# Editing a minibinder against a DUF3783 domain-containing protein

The target was a DUF3783 domain-containing protein from Bacillota.

Target sequence: MACALLYNFKDAARLQKVRFALFKLGVSGRVVAPEELSQPIGYLCDLEGFSPVEETGEGGFSDEMLVLCGLSGPQLDALLSSLRRSRVVVALKAVVTEDNAAWSSLQLHDELRQEHEAMKGTRPKDAEKHSAHRK

Starting binder: GPSVEVRAPADNPAPAGPNDRLIELIRYDARGRVVAVLSIEYELKPDETLEEVLEHLAEEFARR

Co-folded model of the target and the binder:
């Protein structure tokens, strides 16, 4: 029912902390192999209506990523709190929805990374670009 | 419609710096379900306050 997809947790201690946090919530975790990155996320989560695609092995990424399916709001809050207490920060996290279930892991990663980079790179004091640039 | 929340939880696991803050950016769909959670480790500069940064990030995140 509830499941999680785990990407690129190469440090065994970090992986175990994430797996334990998920286990406490009754959420199964699946480590996604590089060969599976082109598959629809709905397929990887065993959702009805999703089939594997033929293409494999195109591109990749090294960022840790955590994709969640079927968690309630309280379960998500508990997961985030557990990760913080374990001092594990996973920068890229998503929830499977009707809108993104057909996306590949590669598509989802690209969207999350682009947004994360934009948010990390912007500051309140970046006013010189806004005020001086247009005059 | 969709909405966002940006917060800095009190239990910050900053790796090395007293000015590092963990900031969580949460996007909700029109039904109030979480669809994304981004976490950034933000280094607070001397001329910034946390409140200013959170407000700025909320405006930027909502715009996307």
């Amino acid at each position: 029912m509830a499941c999680a997809l785990l990407y690129n947790f190469k440090d065994a201690a970090r992986l175990q902390k994430v797996r334990f946090a998920l286990f406490k919530l009754g959420v199964s975790g699946r480590v996604v192999a590089p060969e599976e990155l082109s598959q629809p996320i709905g397929y990887l989560c065993d959702l009805e209506g999703f089939s594997p695609v033929e293409e494999t092995g195109e591109g990749g990424f090294s960022d840790e990523m955590l994709v969640l399916c079927g968690l309630s709001g309280p379960q998500l809050d508990a997961l985030l709190s557990s990760l913080r207490r374990s001092r594990v920060v996973v920068a890229l996290k998503a929830v499977v929805t009707e809108d993104n279930a057909a996306w590949s892991s590669l598509q989802l990663h690209d969207e999350l990374r682009q947004e994360h980079e934009a948010m990390k790179g912007t500051r309140p004091k970046d006013a010189e670009k806004h005020s001086a640039h247009r005059k | 419609g969709p909405s966002v929340e940006v917060r800095a939880p009190a239990d910050n696991p900053a790796p090395a710096g007293p000015n590092d803050r963990l900031i969580e950016l949460i996007r909700y769909d029109a039904r109030g379900r979480v669809v994304a959670v981004l976490s950034i480790e933000y280094e607070l500069k001397p001329d910034e306050t946390l409140e200013e940064v959170l407000e700025h990030l909320a405006e930027e995140f909502a715009r996307r």

All structures and binding outcomes here were computed, and none was measured in an experiment.

## L22->E/V37->P

According to the prediction, the L22->E/V37->P mutant bound far worse than its parent, the starting binder, and was dropped. Binder L22 had rested against target R84 and V89, whereas glutamate kept only V89. In the binder's third strand, V37 had touched target L80 and paired backbones with K93. Proline, which has no amide hydrogen, lost L80 and altered the bonding to K93. Disturbed strand pairing was a plausible cause, though neither edit was tried alone.

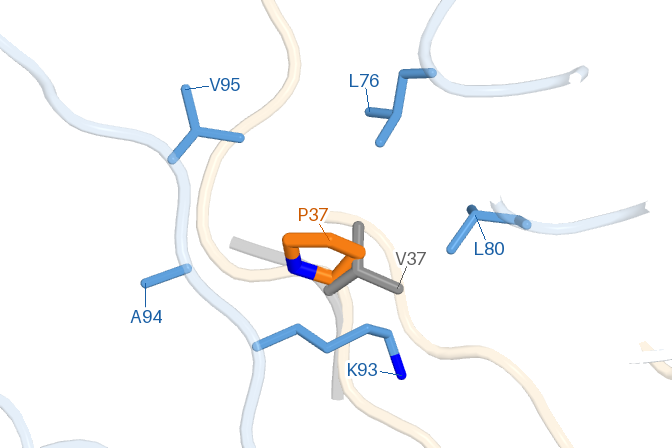
V37->P near target L80, K93 and A94, with the old side chain gray, the new one orange and target residues blue. The close-ups each come from a single predicted structure, whose polar contacts are dashed; the text follows the consensus of the predictions, so the two can differ.

## R7->K/L38->V

After R7->K/L38->V, predicted affinity was about the same, and the parent stayed. Binder R7 had sat near the like-charged target R84, while lysine formed a salt bridge with target D77. Shortening binder L38 gave up target L112 and H116, leaving E115. A better charge pairing may have offset the thinner packing.

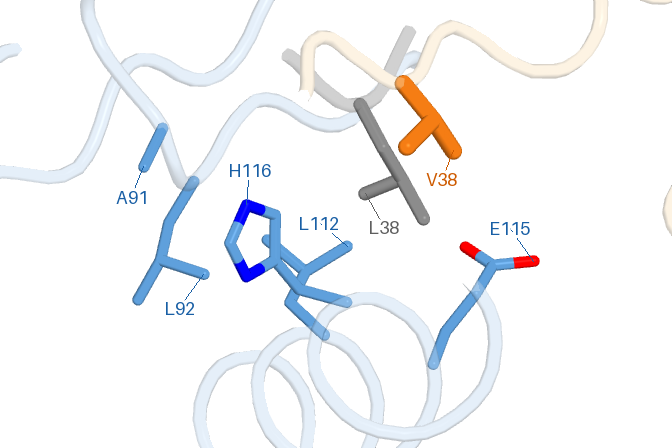
L38->V with target L112, E115 and H116.

## V37->A/S39->A

With V37->A/S39->A, affinity was expected to hold about steady, so the edits were not kept. Binder position 37 lost target L80, and position 39 lost its side-chain hydrogen bond to target K93. The backbone bonds to target A91, K93 and H116 survived, suggesting that this stretch relied mainly on its backbone.

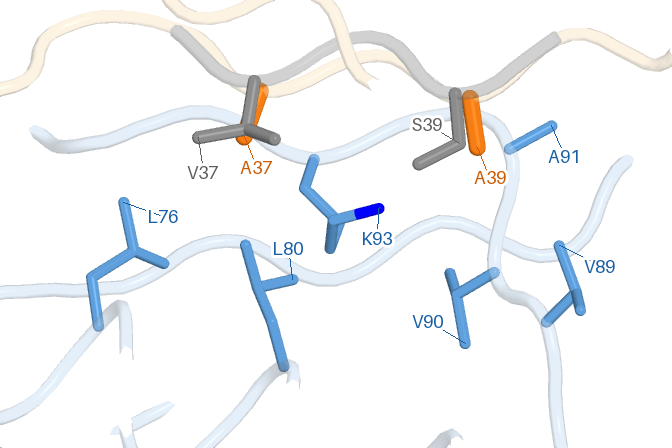
V37->A/S39->A with target L80, A91 and K93.

## A14->V/S39->T

The A14->V/S39->T mutant's modelled engagement with the target weakened, and it was set aside. Binder A14 had only grazed target R87, while valine reached V89. Threonine at binder position 39 kept serine's bonds to target K93 and H116 but lost the backbone pairing with A91. Its extra methyl may have shifted the strand, although the loop edit could also have been responsible.

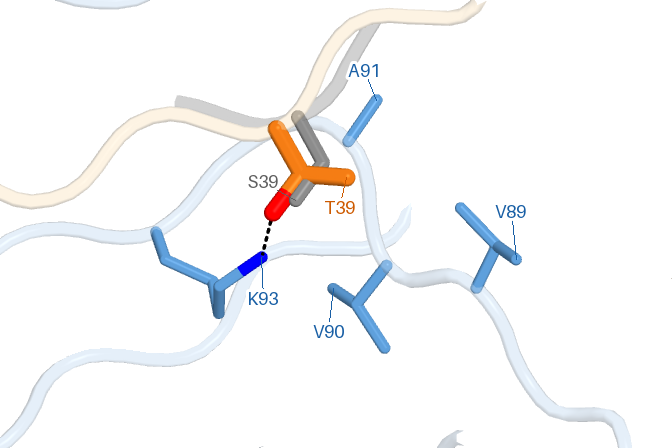
S39->T with target V89, A91 and K93.

## E24->A

What E24->A did to predicted binding was strengthen it, and this mutant became the parent. Binder E24, in the second strand, had formed a salt bridge with target R84, whereas alanine made no lasting contact. Binder L22 also stopped touching R84, and binder R7 no longer lay close to it. Relief of that repulsion between arginines may have helped, but the contacts did not clearly explain the gain.

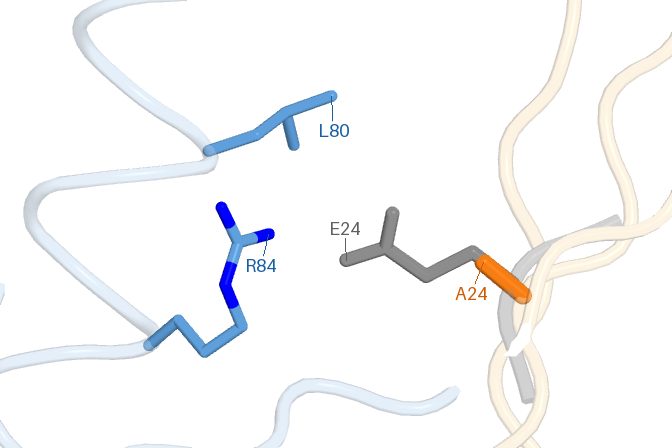
E24->A with target L80 and R84.

## I40->F

As modelled, I40->F was a non-event for binding and was not adopted. Binder I40, in the third strand, had lain against H116 and K120 on a target helix. Phenylalanine kept both and added target M119, so the site appeared to accept an aromatic ring without rewarding it.

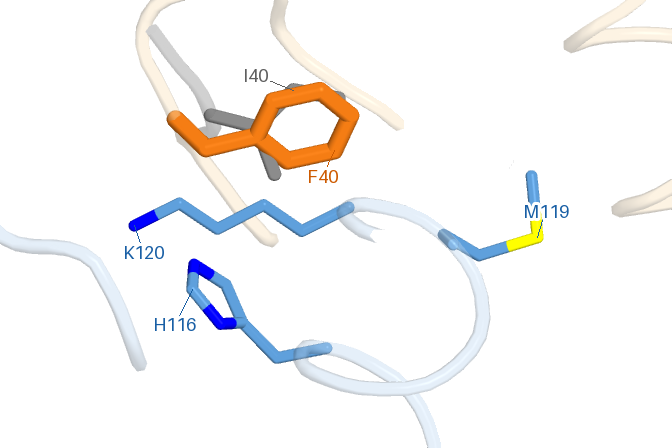
I40->F with target H116, M119 and K120.

## P9->N

The P9->N mutant was predicted to bind much like the parent, which was retained. Both residues leaned on target R84 from a binder loop, so that contact apparently did not require proline's rigid ring.

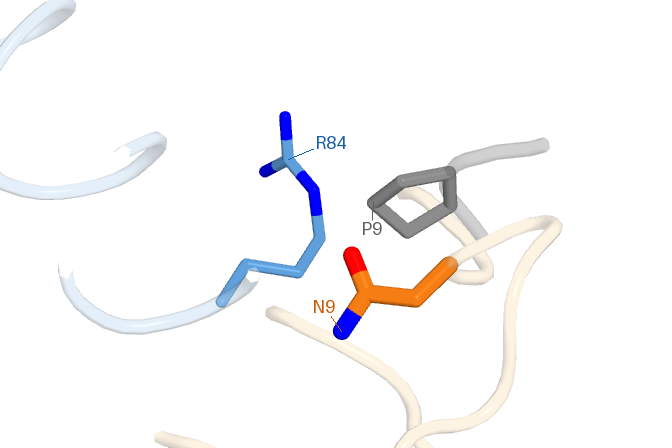
P9->N with target R84.

## L57->P

After L57->P, computed affinity was far lower, and the edit was discarded. Proline still touched target M119, as leucine had, but its neighbours in the binder helix suffered: V53 left target P124, H56 lost its hydrogen bond to target T122, and E60 left target M119. Proline interrupts helical hydrogen bonding and probably distorted this whole face.

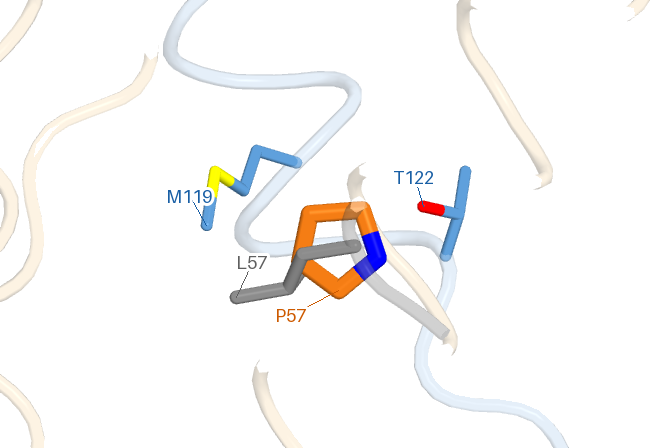
L57->P with target M119 and T122.

## E59->R/E60->Y

With E59->R/E60->Y in the binder, affinity was predicted to fall sharply, so the parent stood. Binder position 59 made no stable target contact with either residue. Binder E60 had packed against target M119, while tyrosine only brushed A118 and T122. The lost packing, the helix's changed charge or both could have mattered.

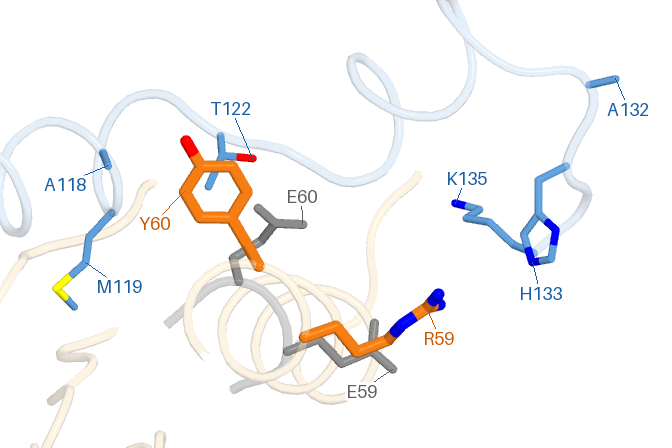
E59->R/E60->Y with target A118, M119 and T122.

## L25->F/I40->N

The L25->F/I40->N mutant's predicted engagement faded severely, and it was dropped. It could not be placed reliably on the target, so its contacts were unknown. Binder L25 had touched target M119, and I40 had covered target H116 and K120. Crowding by phenylalanine or a polar asparagine in a packing position were possible causes that the mutant did not separate.

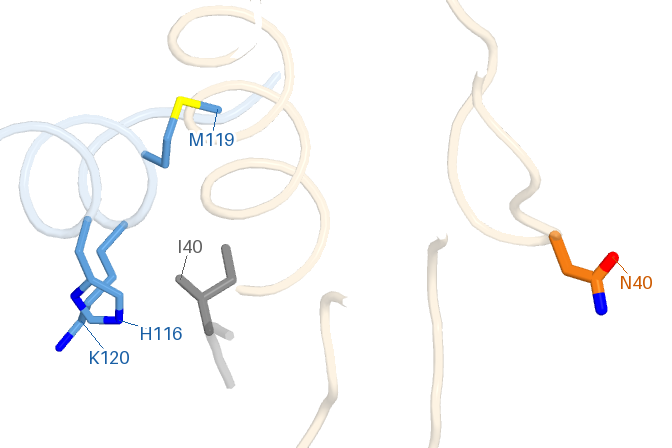
I40->N with target H116, M119 and K120, the mutant laid onto the parent's pose.

## D47->N/R63->L

D47->N/R63->L left predicted binding about as it was, and neither edit was kept. Binder D47 had only skimmed target K125, and asparagine found no steady partner. Binder position 63 had none before or after, so both sites seemed peripheral.

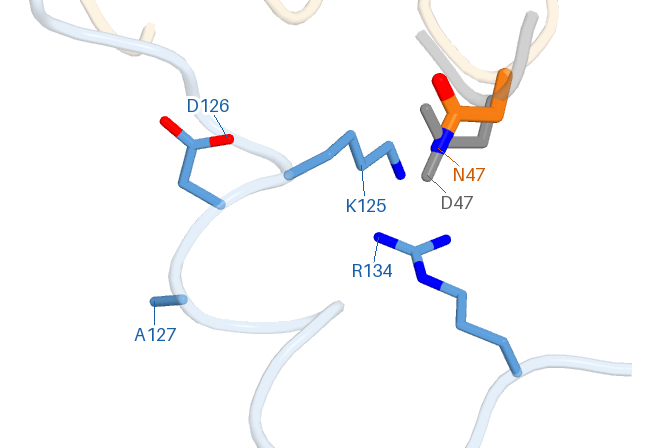
D47->N with target K125, D126 and A127.

## D11->Y/E48->D

Judging by the prediction, D11->Y/E48->D made little difference, and the parent remained. Tyrosine traded binder D11's salt bridge with target R84 for packing against R87. At binder position 48, the shorter aspartate still paired with target R123, apparently doing glutamate's job.

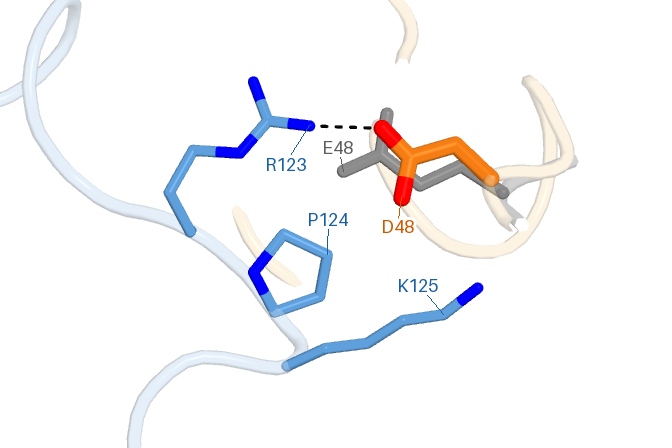
E48->D with target R123, P124 and K125.

## E60->F

According to the prediction, the E60->F mutant bound worse than the parent, and it was not kept. Phenylalanine touched target T122 in place of M119, and a new contact from binder I23 to M119 did not make up the difference. Both aromatic replacements of E60 had now given up M119, suggesting that a rigid ring fitted less well than glutamate's flexible chain.

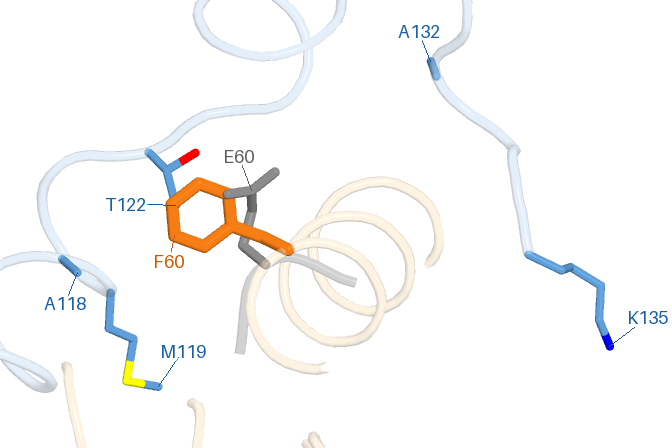
E60->F with target A118, M119 and T122.

## D11->H

After D11->H, modelled affinity was essentially unchanged, and the parent stayed. Binder D11's packing and salt bridge with target R84 disappeared, and histidine formed no regular contact in return. The bridge seemed dispensable, as charge pairs competing with water often are.

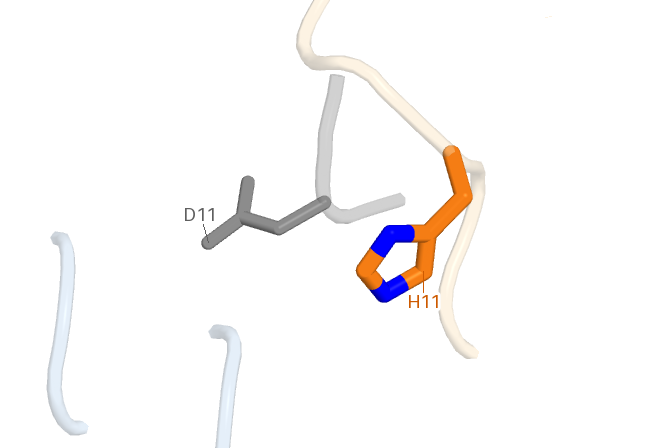
D11->H, with the parent laid onto the new pose and no target residue near enough to draw.

## A24->E/I40->M

When the binder carried A24->E/I40->M, its predicted affinity rose, and this mutant became the parent. Glutamate undid the earlier edit at position 24 and restored the salt bridge with target R84. Binder L22 and the like-charged R7 returned to R84 too, and binder D11 gained a hydrogen bond to target S81.

Methionine at binder position 40 packed against target M119 and K120, where isoleucine had met H116 and K120. Phenylalanine had also reached M119 without benefit, so that contact alone was an unlikely explanation. A flexible, unbranched chain may have fitted the target helix more closely.

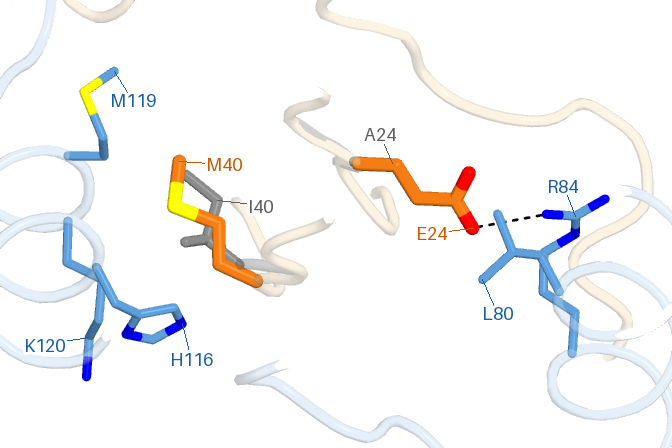
A24->E/I40->M with target R84, H116, M119 and K120.

## E43->D

The E43->D mutant's computed engagement remained about steady, and the edit was not retained. Binder position 43 bonded to target R123 through its backbone in both cases, which probably made side-chain length unimportant.

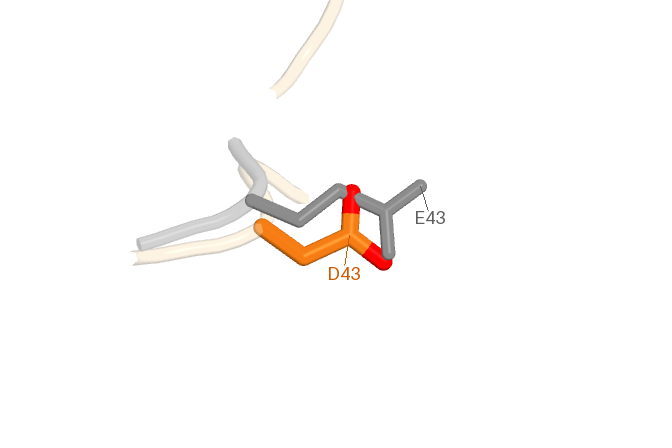
E43->D, with no target residue close enough to be drawn.

## D11->E/R64->S

What D11->E/R64->S did to predicted binding was very little, so the parent stood. Binder position 11 lost its bonds to target S81 and R84, and the terminal position 64 lost target A118. These contacts were perhaps minor, or were offset by new ones from binder P13 to target R87 and from binder E60 to target T122.

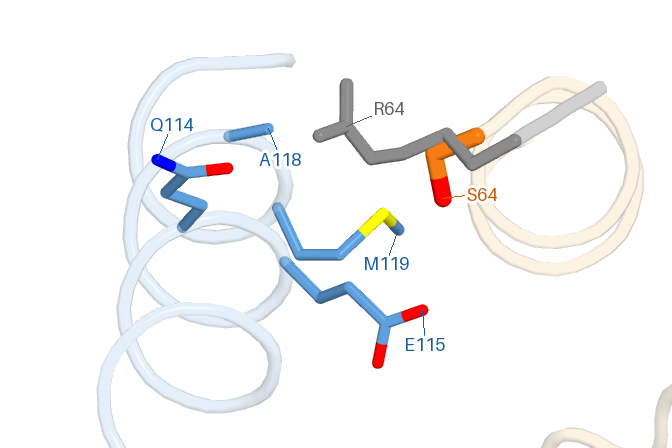
R64->S with target E115, A118 and M119.

## K45->E

As computed, K45->E was neither a clear gain nor a clear loss, and it was not adopted. Glutamate removed a positive charge beside target R123, kept the packing there and formed a salt bridge with target K125. Binder D47 and E52 lost their contacts with K125, however, so that lysine may simply have changed partners.

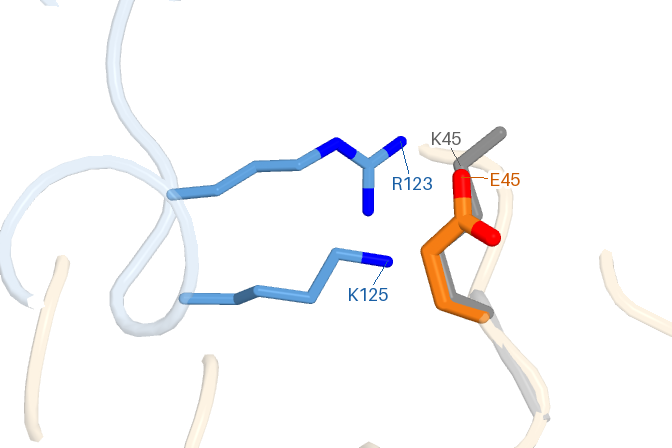
K45->E with target R123 and K125.

## H56->F/F61->Y

The H56->F/F61->Y mutant was predicted to bind about as well as the parent, which was kept. Phenylalanine lost binder H56's hydrogen bond to target T122 but still covered T122, R123 and P124, and extended to A127. Binder Y61 stayed on target M119 and added a hydrogen bond to E115. The gains and losses may have cancelled.

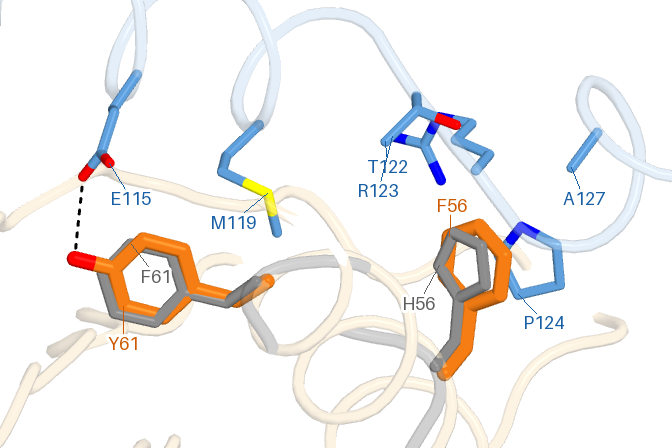
H56->F/F61->Y with target E115, M119, T122, P124 and A127.

## The best design

The best design by prediction was the A24->E/I40->M mutant: GPSVEVRAPADNPAPAGPNDRLIELIRYDARGRVVAVLSMEYELKPDETLEEVLEHLAEEFARR

Its modelled interface was confident, and it was predicted to bind far better than the starting binder. Because position 24 had returned to glutamate, I40->M was the only net edit and accounted for that difference. Alanine at 24 was never combined with M40, so whether the reversion helped or hurt remained unknown.

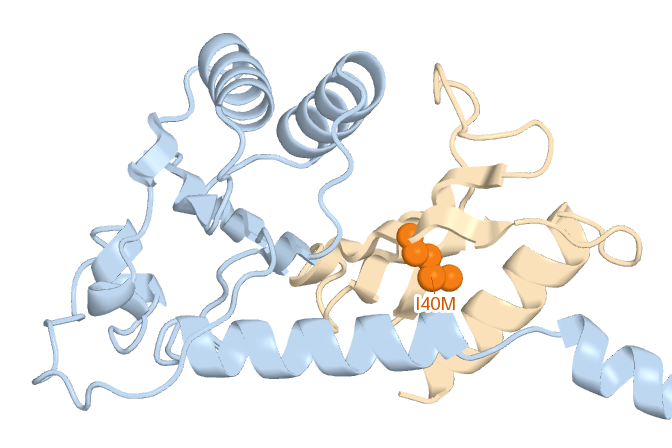
The whole final complex, with the target pale blue, the binder pale orange and the I40->M side chain as orange spheres.

## What this target wanted from a binder

The predictions favored a binder strand whose positions 35, 37 and 39 paired backbones with target V95, K93 and A91. Alanine sufficed at 37 and 39, while L38 supplied packing against target L92, L112, E115 and H116.

They also favored mostly nonpolar packing around target M119, from binder L25, M40, L57, F61 and the flexible E60. Methionine at 40 was the best-supported choice. Farther along, binder Y42, E48 and H56 met target R123 with hydrogen bonding, negative charge and ring packing, and aspartate at 48 or phenylalanine at 56 was tolerated. Salt bridges to target R84 from binder positions 11 and 24 each appeared optional.

The predictions argued against proline in the binder helix at 57 and aromatic rings at 60. Proline at 37, threonine at 39 and asparagine at 40 also looked best avoided, with less certainty, since each fared poorly in the company of a second edit.